# Nanobody edits against a Brevibacillus glutaredoxin

Target, glutaredoxin from Brevibacillus: MANTVIIYTQTTCGPCQEEKMWLTSQQVAFEDRDIRKNDAYFQEAISLGASMTPVTLIKKEDGEDIIIHGFDKEALKEALSL

Starting nanobody, numbered sequentially along its chain: QVQLQESGGGLVQAGGSLRLSCAASGSIDDDDIMGWYRQAPGKEREFVAAIDSEGLSAYADSVKGRFTISRDNAKNTVYLQMNSLKPEDTAVYYCAVFNLLNPRRRYWGQGTQVTVSS

This is the structural model for those sequences.
């Protein structure tokens, strides 16, 4: 089943832009949730234990959700089987 | 460098209320978030609530509707009003200051014990 990829970001966040560019280059679809534009996204990110942006939530249909803090290319590759 | 001092913990019966306070000494930046985490014996530290300098707040699902976070920017103090307390809320509560754009700005208090008897 397809993974759902959600990235919690901020407009002024350099690593967030780097992660989005990298995910696009890998042809990985994702939903960008800007935490400064939506109270619900701020609440979601903090509830996931965010201490930085970006935070990437990967929802697996047949496994545990994976939460990645910061732009961690190696963790993303592993979680997305790239 | 920021130092955090919690107060207000204690023993309370289920259904009761407590109000935690945390005063920050040192410089608090406008983009800093103040909040509360908790750790029960044998469990990982978990998020409880956070609030930014403009009053935007977030809560863990387990505490929504029962806990209210507030912040006094002039005193650099964050508060957690805890109502309808349950035995499951028993934990050491830690004050935190952090900044999502600058992860090196991350500070913890020493913790205050909250014990909810059934």
């Amino acid at each position: 089943m397809a993974n759902t990829v959600i990235i919690y970001t901020q407009t002024t966040c350099g690593p967030c832009q780097e992660e989005k560019m990298w995910l696009t280059s890998q042809q990985v679809a994702f939903e960008d949730r800007d935490i400064r534009k939506n109270d619900a996204y701020f609440q979601e990110a903090i509830s996931l234990g965010a201490s930085m942006t970006p935070v990437t939530l990967i929802k697996k249909e047949d496994g545990e959700d994976i939460i990645i803090h910061g732009f961690d290319k190696e963790a993303l590759k592993e979680a997305l089987s790239l | 460098q920021v130092q955090l001092q919690e107060s207000g913990g204690g023993l309370v019966q289920a259904g009761g209320s407590l109000r935690l306070s945390c005063a920050a000494s040192g410089s608090i930046d406008d983009d800093d978030i103040m909040g509360w985490y908790r750790q029960a014996p044998g469990k990982e530290r978990e998020f409880v609530a956070a609030i930014d300098s403009e009053g935007l707040s977030a809560y863990a699902d387990s505490v929504k509707g029962r806990f209210t976070i507030s912040r006094d920017n002039a005193k650099n103090t964050v508060y957690l009003q805890m109502n309808s307390l349950k035995p499951e809320d028993t934990a050491v509560y830690y004050c935190a200051v952090f900044n999502l754009l600058n992860p090196r700005r991350r500070y913890w208090g020493q913790g205050t014990q909250v014990t909810v008897s059934s």

All structures and outcomes here came from computation, and no affinity was measured.

## L to P at position 100 and R to E at position 106

As a result of L to P at position 100 and R to E at position 106, predicted affinity fell below that of the starting design, the initial template. In CDR3, L100 had rested against target loop residues A50 to T53, with a backbone hydrogen bond to T53, while R106 only grazed target S51. The mutant could not be reliably positioned. Proline lacks an amide hydrogen and might disturb backbone pairing, but neither edit was tested alone.

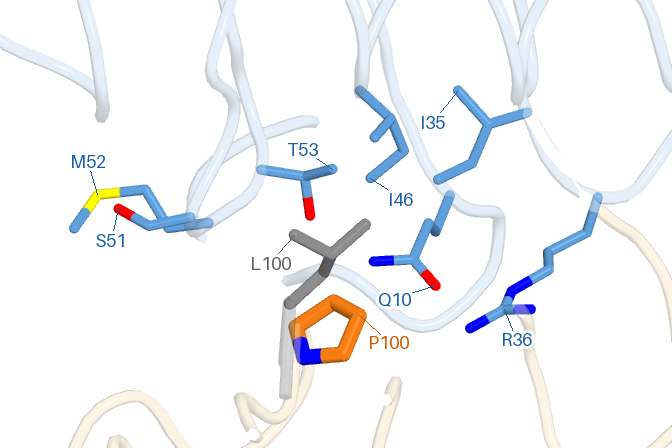
L to P at position 100, overlaid on the template's pose near target S51, M52 and T53, with the old side chain gray, the new one orange and target residues blue. The close-ups each come from a single predicted structure, whose polar contacts are dashed; the text counts only contacts that most of the models share.

## L to W at position 100

Changing L to W at position 100 left the nanobody a weaker predicted binder. No dependable binding arrangement emerged. The large indole may have been too bulky for the space leucine occupied beside target A50 and M52.

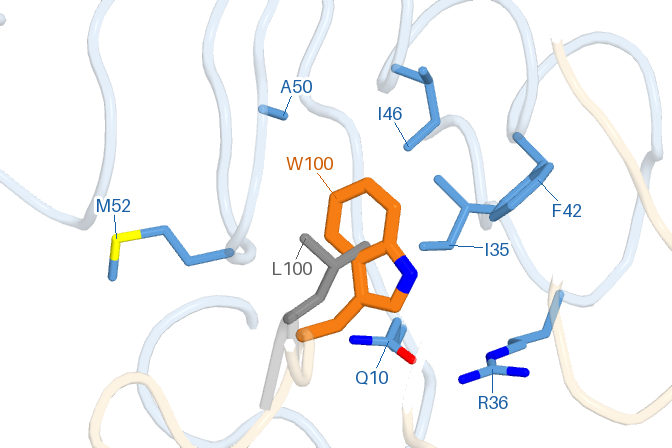
L to W at position 100, with target I35, F42, A50 and M52.

## L to V at position 56 and R to Q at position 106

According to the prediction, L to V at position 56 with R to Q at position 106 made the binder worse at holding the target. L56, in CDR2, had lain against target D39. Valine shortened its reach and glutamine removed a charge near target S51, but the mutant's placement was uncertain and the effects could not be separated.

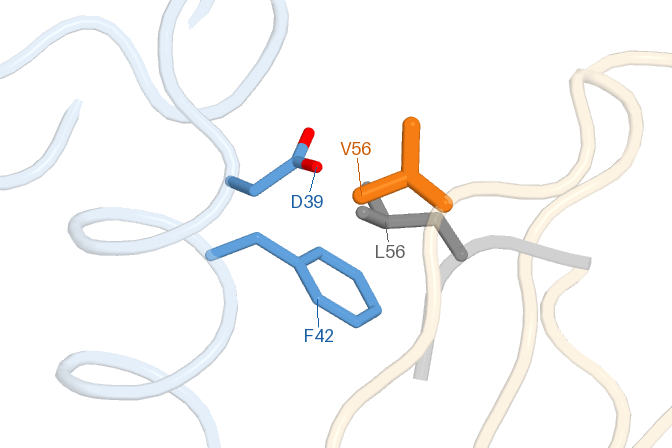
L to V at position 56, with target D39 and F42.

## L to N at position 100

With L to N at position 100, the binder underperformed the template in the prediction and had no well-defined binding mode. Asparagine is close to leucine in size but polar, suggesting that the surface around target M52 favored a hydrophobic partner.

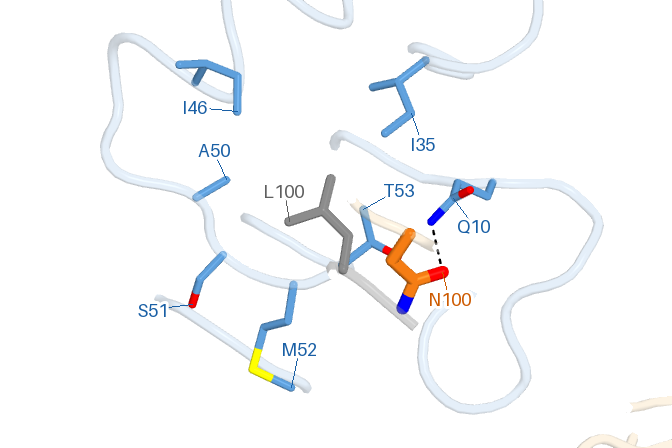
L to N at position 100, with target A50, S51, M52 and T53.

## L to F at position 101

When the binder acquired L to F at position 101, the complex was predicted to be about as stable as before. L101, in CDR3, had contacted target Q10 and C13. The mutant's geometry was unreliable, so whether the ring kept those contacts was unclear, and the edit was not retained.

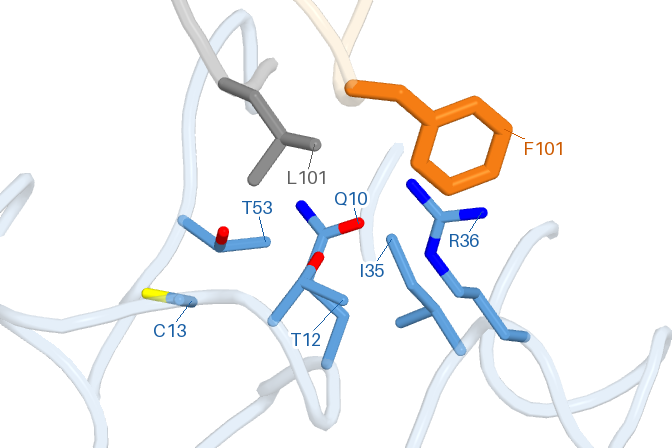
L to F at position 101, with target Q10, T12 and C13.

## F to H at position 98

The mutant with F to H at position 98 was classed as affinity-enhancing in the prediction and became the template. In CDR3, F98 had leaned on target I46, whereas the smaller, more polar H98 only brushed target A50. Elsewhere, binder D31 gained a salt bridge to target R36, and binder D52 met target F42. The benefit may therefore have come from a slight resettling of the interface.

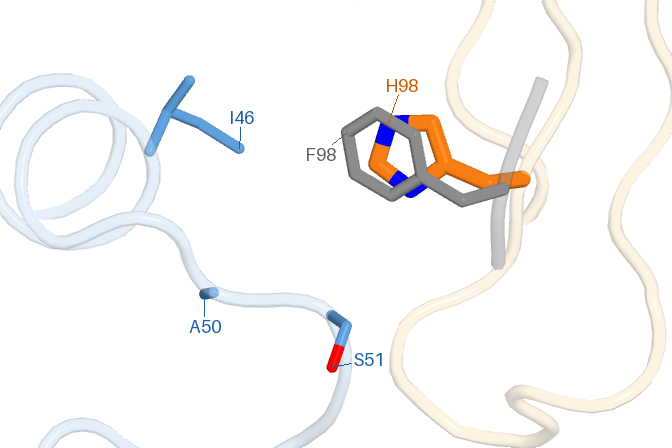
F to H at position 98, with target I46, A50 and S51.

## A to W at position 58 and P to N at position 103

Following A to W at position 58 and P to N at position 103, predicted affinity dropped sharply, and no credible pose was found. A58, in CDR2, had nestled against target helix residues F42, Q43 and I46, and P103, in CDR3, against target M52. Crowding at the helix or loss of proline's rigidity could each have contributed.

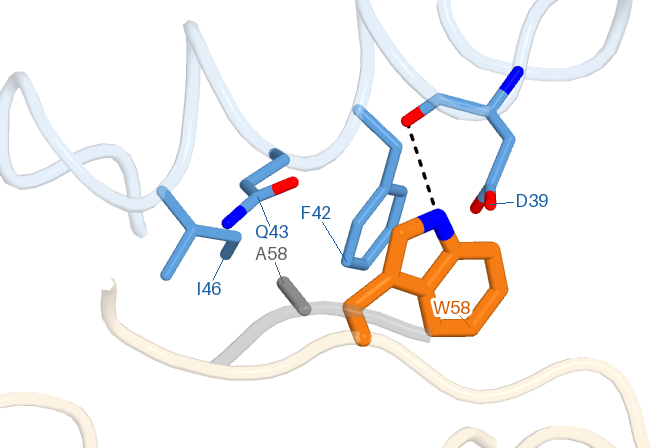
A to W at position 58, with target F42, Q43 and I46.

## D to F at position 52

Changing D to F at position 52 left the nanobody a much stronger predicted binder, and this mutant became the template. In CDR2, D52 had formed a salt bridge with target R36 and touched target F42. F52 instead lay against target I35, R36 and F42, a plausibly better match for their nonpolar surfaces.

Target R36 still found polar partners, gaining a salt bridge from binder E54 and a hydrogen bond to the backbone of D30, while losing one to that of D31. The backbone of binder S57 also bonded to target D39. Binder A58 lost contact with target I46, as did L100 with target A50.

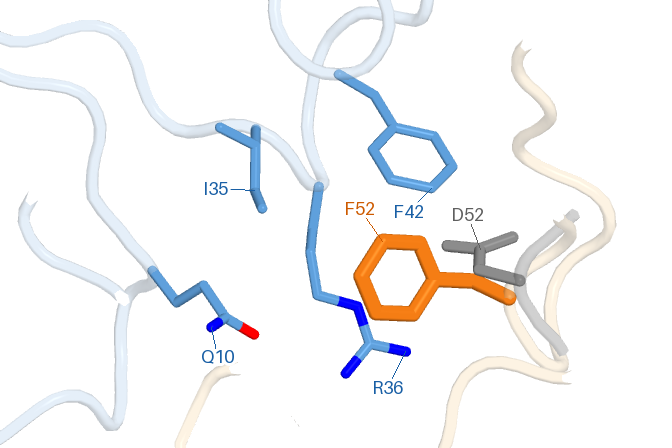
D to F at position 52, with target I35, R36 and F42.

## A to R at position 58

According to the prediction, A to R at position 58 made the binder far worse at holding the target. Alanine had sat against target F42 and Q43, and the mutant could not be placed with any certainty. As with tryptophan, there was probably too little room beside the helix.

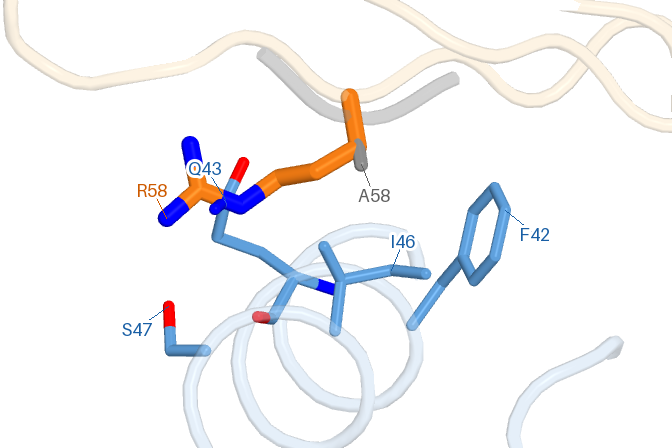
A to R at position 58, overlaid on the template's pose near target F42, Q43 and I46.

## L to R at position 101

With L to R at position 101, the binder fell far short of the template in the prediction. R101 kept leucine's contacts with target Q10 and C13 and added hydrogen bonds to target T12 and the backbone of T11. However, its positive charge lay near target R36, which lost its bonds to binder D30 and D31. Those losses may have outweighed both the new bonds and binder A58's renewed contact with target I46.

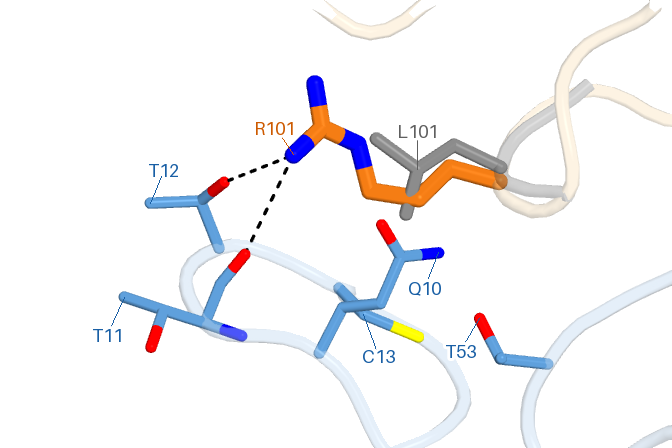
L to R at position 101, with target Q10, T11, T12 and C13.

## L to Y at position 56

Once the binder acquired L to Y at position 56, the modelled complex was much less stable. Leucine had touched target R36, D39 and F42. Tyrosine ran along target R36 to D39 but left F42, apparently trading a hydrophobic contact for a polar loop surface. Binder A58 regained target I46 without rescuing the mutant.

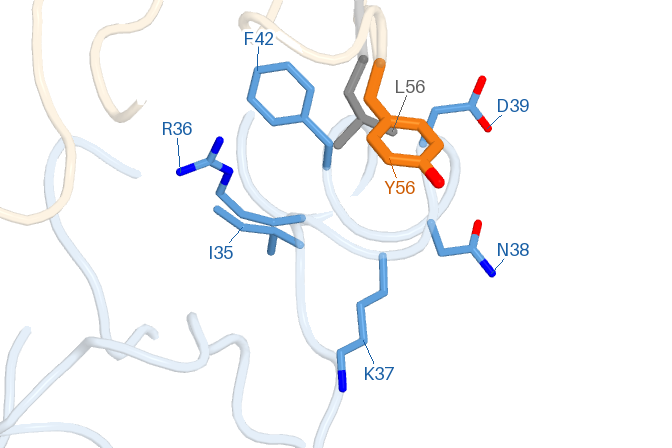
L to Y at position 56, with target R36, K37, N38, D39 and F42.

## S to H at position 57

The mutant with S to H at position 57 was classed as affinity-reducing in the prediction. Both residues hydrogen-bonded to target D39 through their CDR2 backbone, so the contacts did not explain the decline.

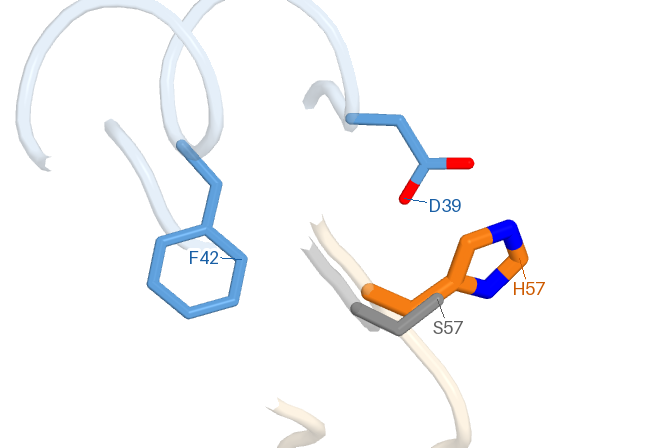
S to H at position 57, with target D39 and F42.

## F to W at position 52 and S to V at position 53

As a result of F to W at position 52 and S to V at position 53, predicted affinity decreased. W52 kept the contacts with target I35, R36 and F42, and V53, like serine, only skimmed target R36. Binder L56 lost target F42, perhaps displaced by the larger ring, although neither edit was isolated.

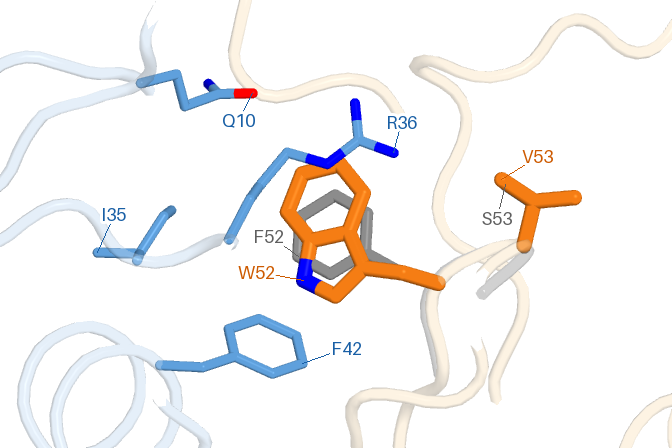
F to W at position 52 and S to V at position 53, with target I35, R36 and F42.

## L to I at position 100

Changing L to I at position 100 left the nanobody a far weaker predicted binder, with no trustworthy pose. Leucine had contacted target S51, M52 and T53 and hydrogen-bonded to T53 through its backbone. Isoleucine is similarly hydrophobic but branches closer to the main chain, which may have hindered that pairing.

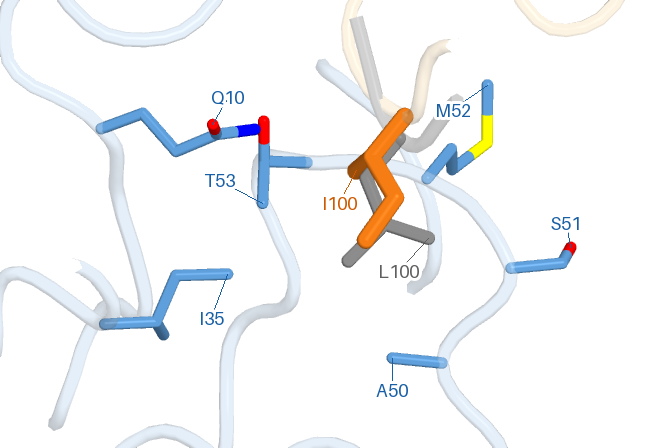
L to I at position 100, with target S51, M52 and T53.

## P to L at position 103

According to the prediction, P to L at position 103 made the binder much worse at holding the target. Both residues touched target M52, so the contacts offered no explanation. Proline may have helped to hold CDR3 in shape.

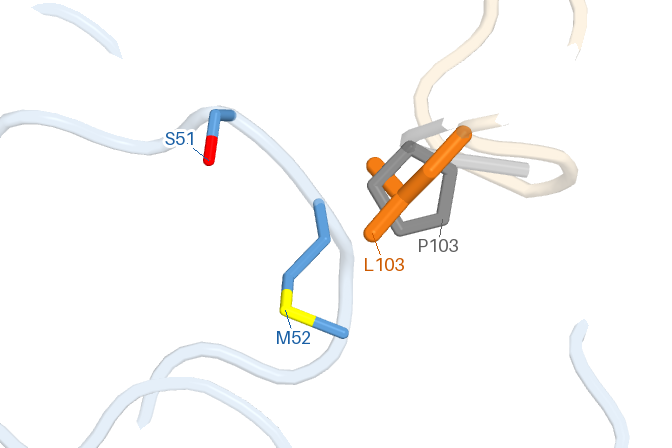
P to L at position 103, with target S51 and M52.

## L to I at position 56 and L to F at position 100

With L to I at position 56 and L to F at position 100, the binder outperformed the template in the prediction and replaced it. I56 kept target R36, D39 and F42 and added N38. F100 preserved the contacts with target S51 to T53, including the backbone pairing, and also reached target I35, F42 and A50. Binder A50 met target F42 as well. Fuller hydrophobic packing was a plausible cause, but neither edit could be credited alone.

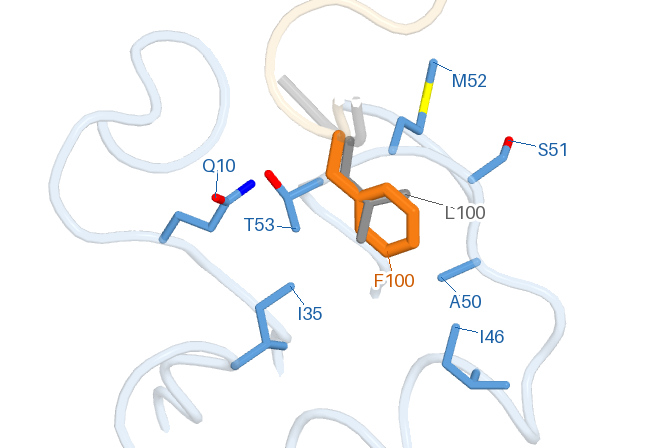
L to F at position 100, with target I35, A50, M52 and T53.

## L to R at position 101 in the updated template

When this template acquired L to R at position 101, the complex was predicted to be less stable. R101 kept target Q10 and bonded to the backbone of target T12, but gave up leucine's contact with C13. No close approach to target R36 was noted this time, so charge repulsion alone was unlikely to explain both arginine mutants.

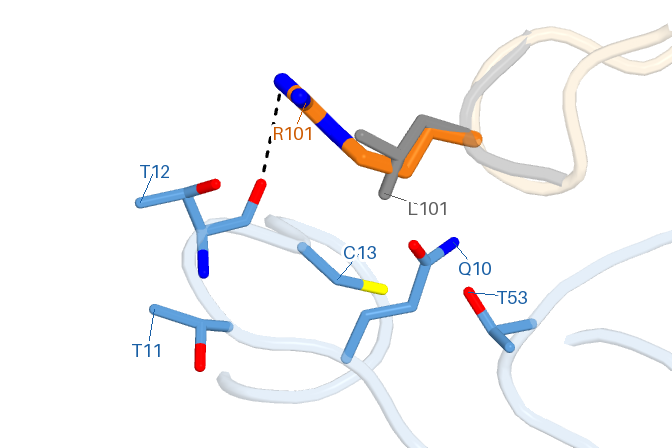
L to R at position 101, with target Q10, T12 and C13.

## G to R at position 55 and S to Y at position 57

The mutant with G to R at position 55 and S to Y at position 57 was classed as strongly affinity-reducing in the prediction. Glycine had only grazed target D39, and both new side chains made merely glancing contacts. Position 57 lost its backbone bond to target D39, binder D30 and E54 released target R36, and I56 left target N38. Either bulky residue might have distorted CDR2.

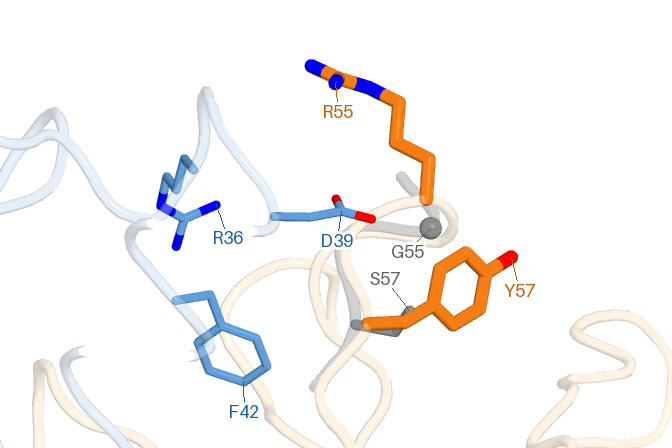
G to R at position 55 and S to Y at position 57, with target R36, D39 and F42.

## I to Y at position 56

As a result of I to Y at position 56, predicted affinity fell steeply. Tyrosine again lay along target R36 to D39, gaining K37 but abandoning F42. Binder A50 and F100 also lost target F42, reinforcing the inference that packing around this ring mattered.

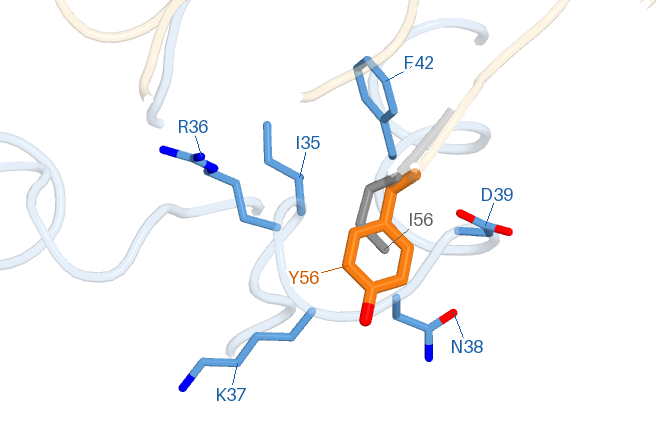
I to Y at position 56, with target R36, K37, N38, D39 and F42.

## Final design and target preferences

The best design carried F to H at position 98, D to F at position 52, L to I at position 56 and L to F at position 100. It was predicted to bind far better than the starting nanobody, with a confidently modelled interface.

Final sequence: QVQLQESGGGLVQAGGSLRLSCAASGSIDDDDIMGWYRQAPGKEREFVAAIFSEGISAYADSVKGRFTISRDNAKNTVYLQMNSLKPEDTAVYYCAVHNFLNPRRRYWGQGTQVTVSS

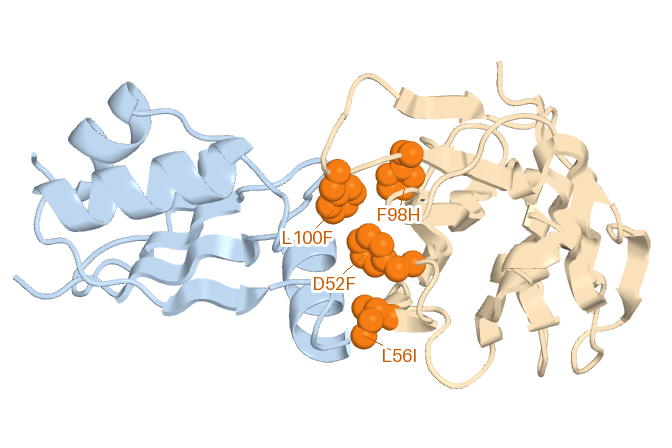
The final complex, with the target pale blue, the binder pale orange and side chains differing from the start as orange spheres.

The predictions favored a hydrophobic cluster around target F42, supplied by binder I33, A50, F52, I56, A58 and F100, with framework F47 against target I46. Phenylalanine suited position 52, leucine or isoleucine position 56, and alanine position 58. Position 100 accepted leucine or, alongside I56, phenylalanine, both pairing through the backbone with target T53. Histidine was preferred to phenylalanine at position 98.

Around this core, the favored design met target R36 with acidic D31 and E54 and the backbone of D30, and bonded to target D39 and Q43 through the backbones of S57 and Y59. It kept nonpolar L101 against target Q10 and C13, and P103 against target M52.

The predictions disfavored tyrosine at binder position 56, larger residues at 57 and 58, tryptophan, asparagine or isoleucine at 100, arginine at 101, and replacement of proline at 103.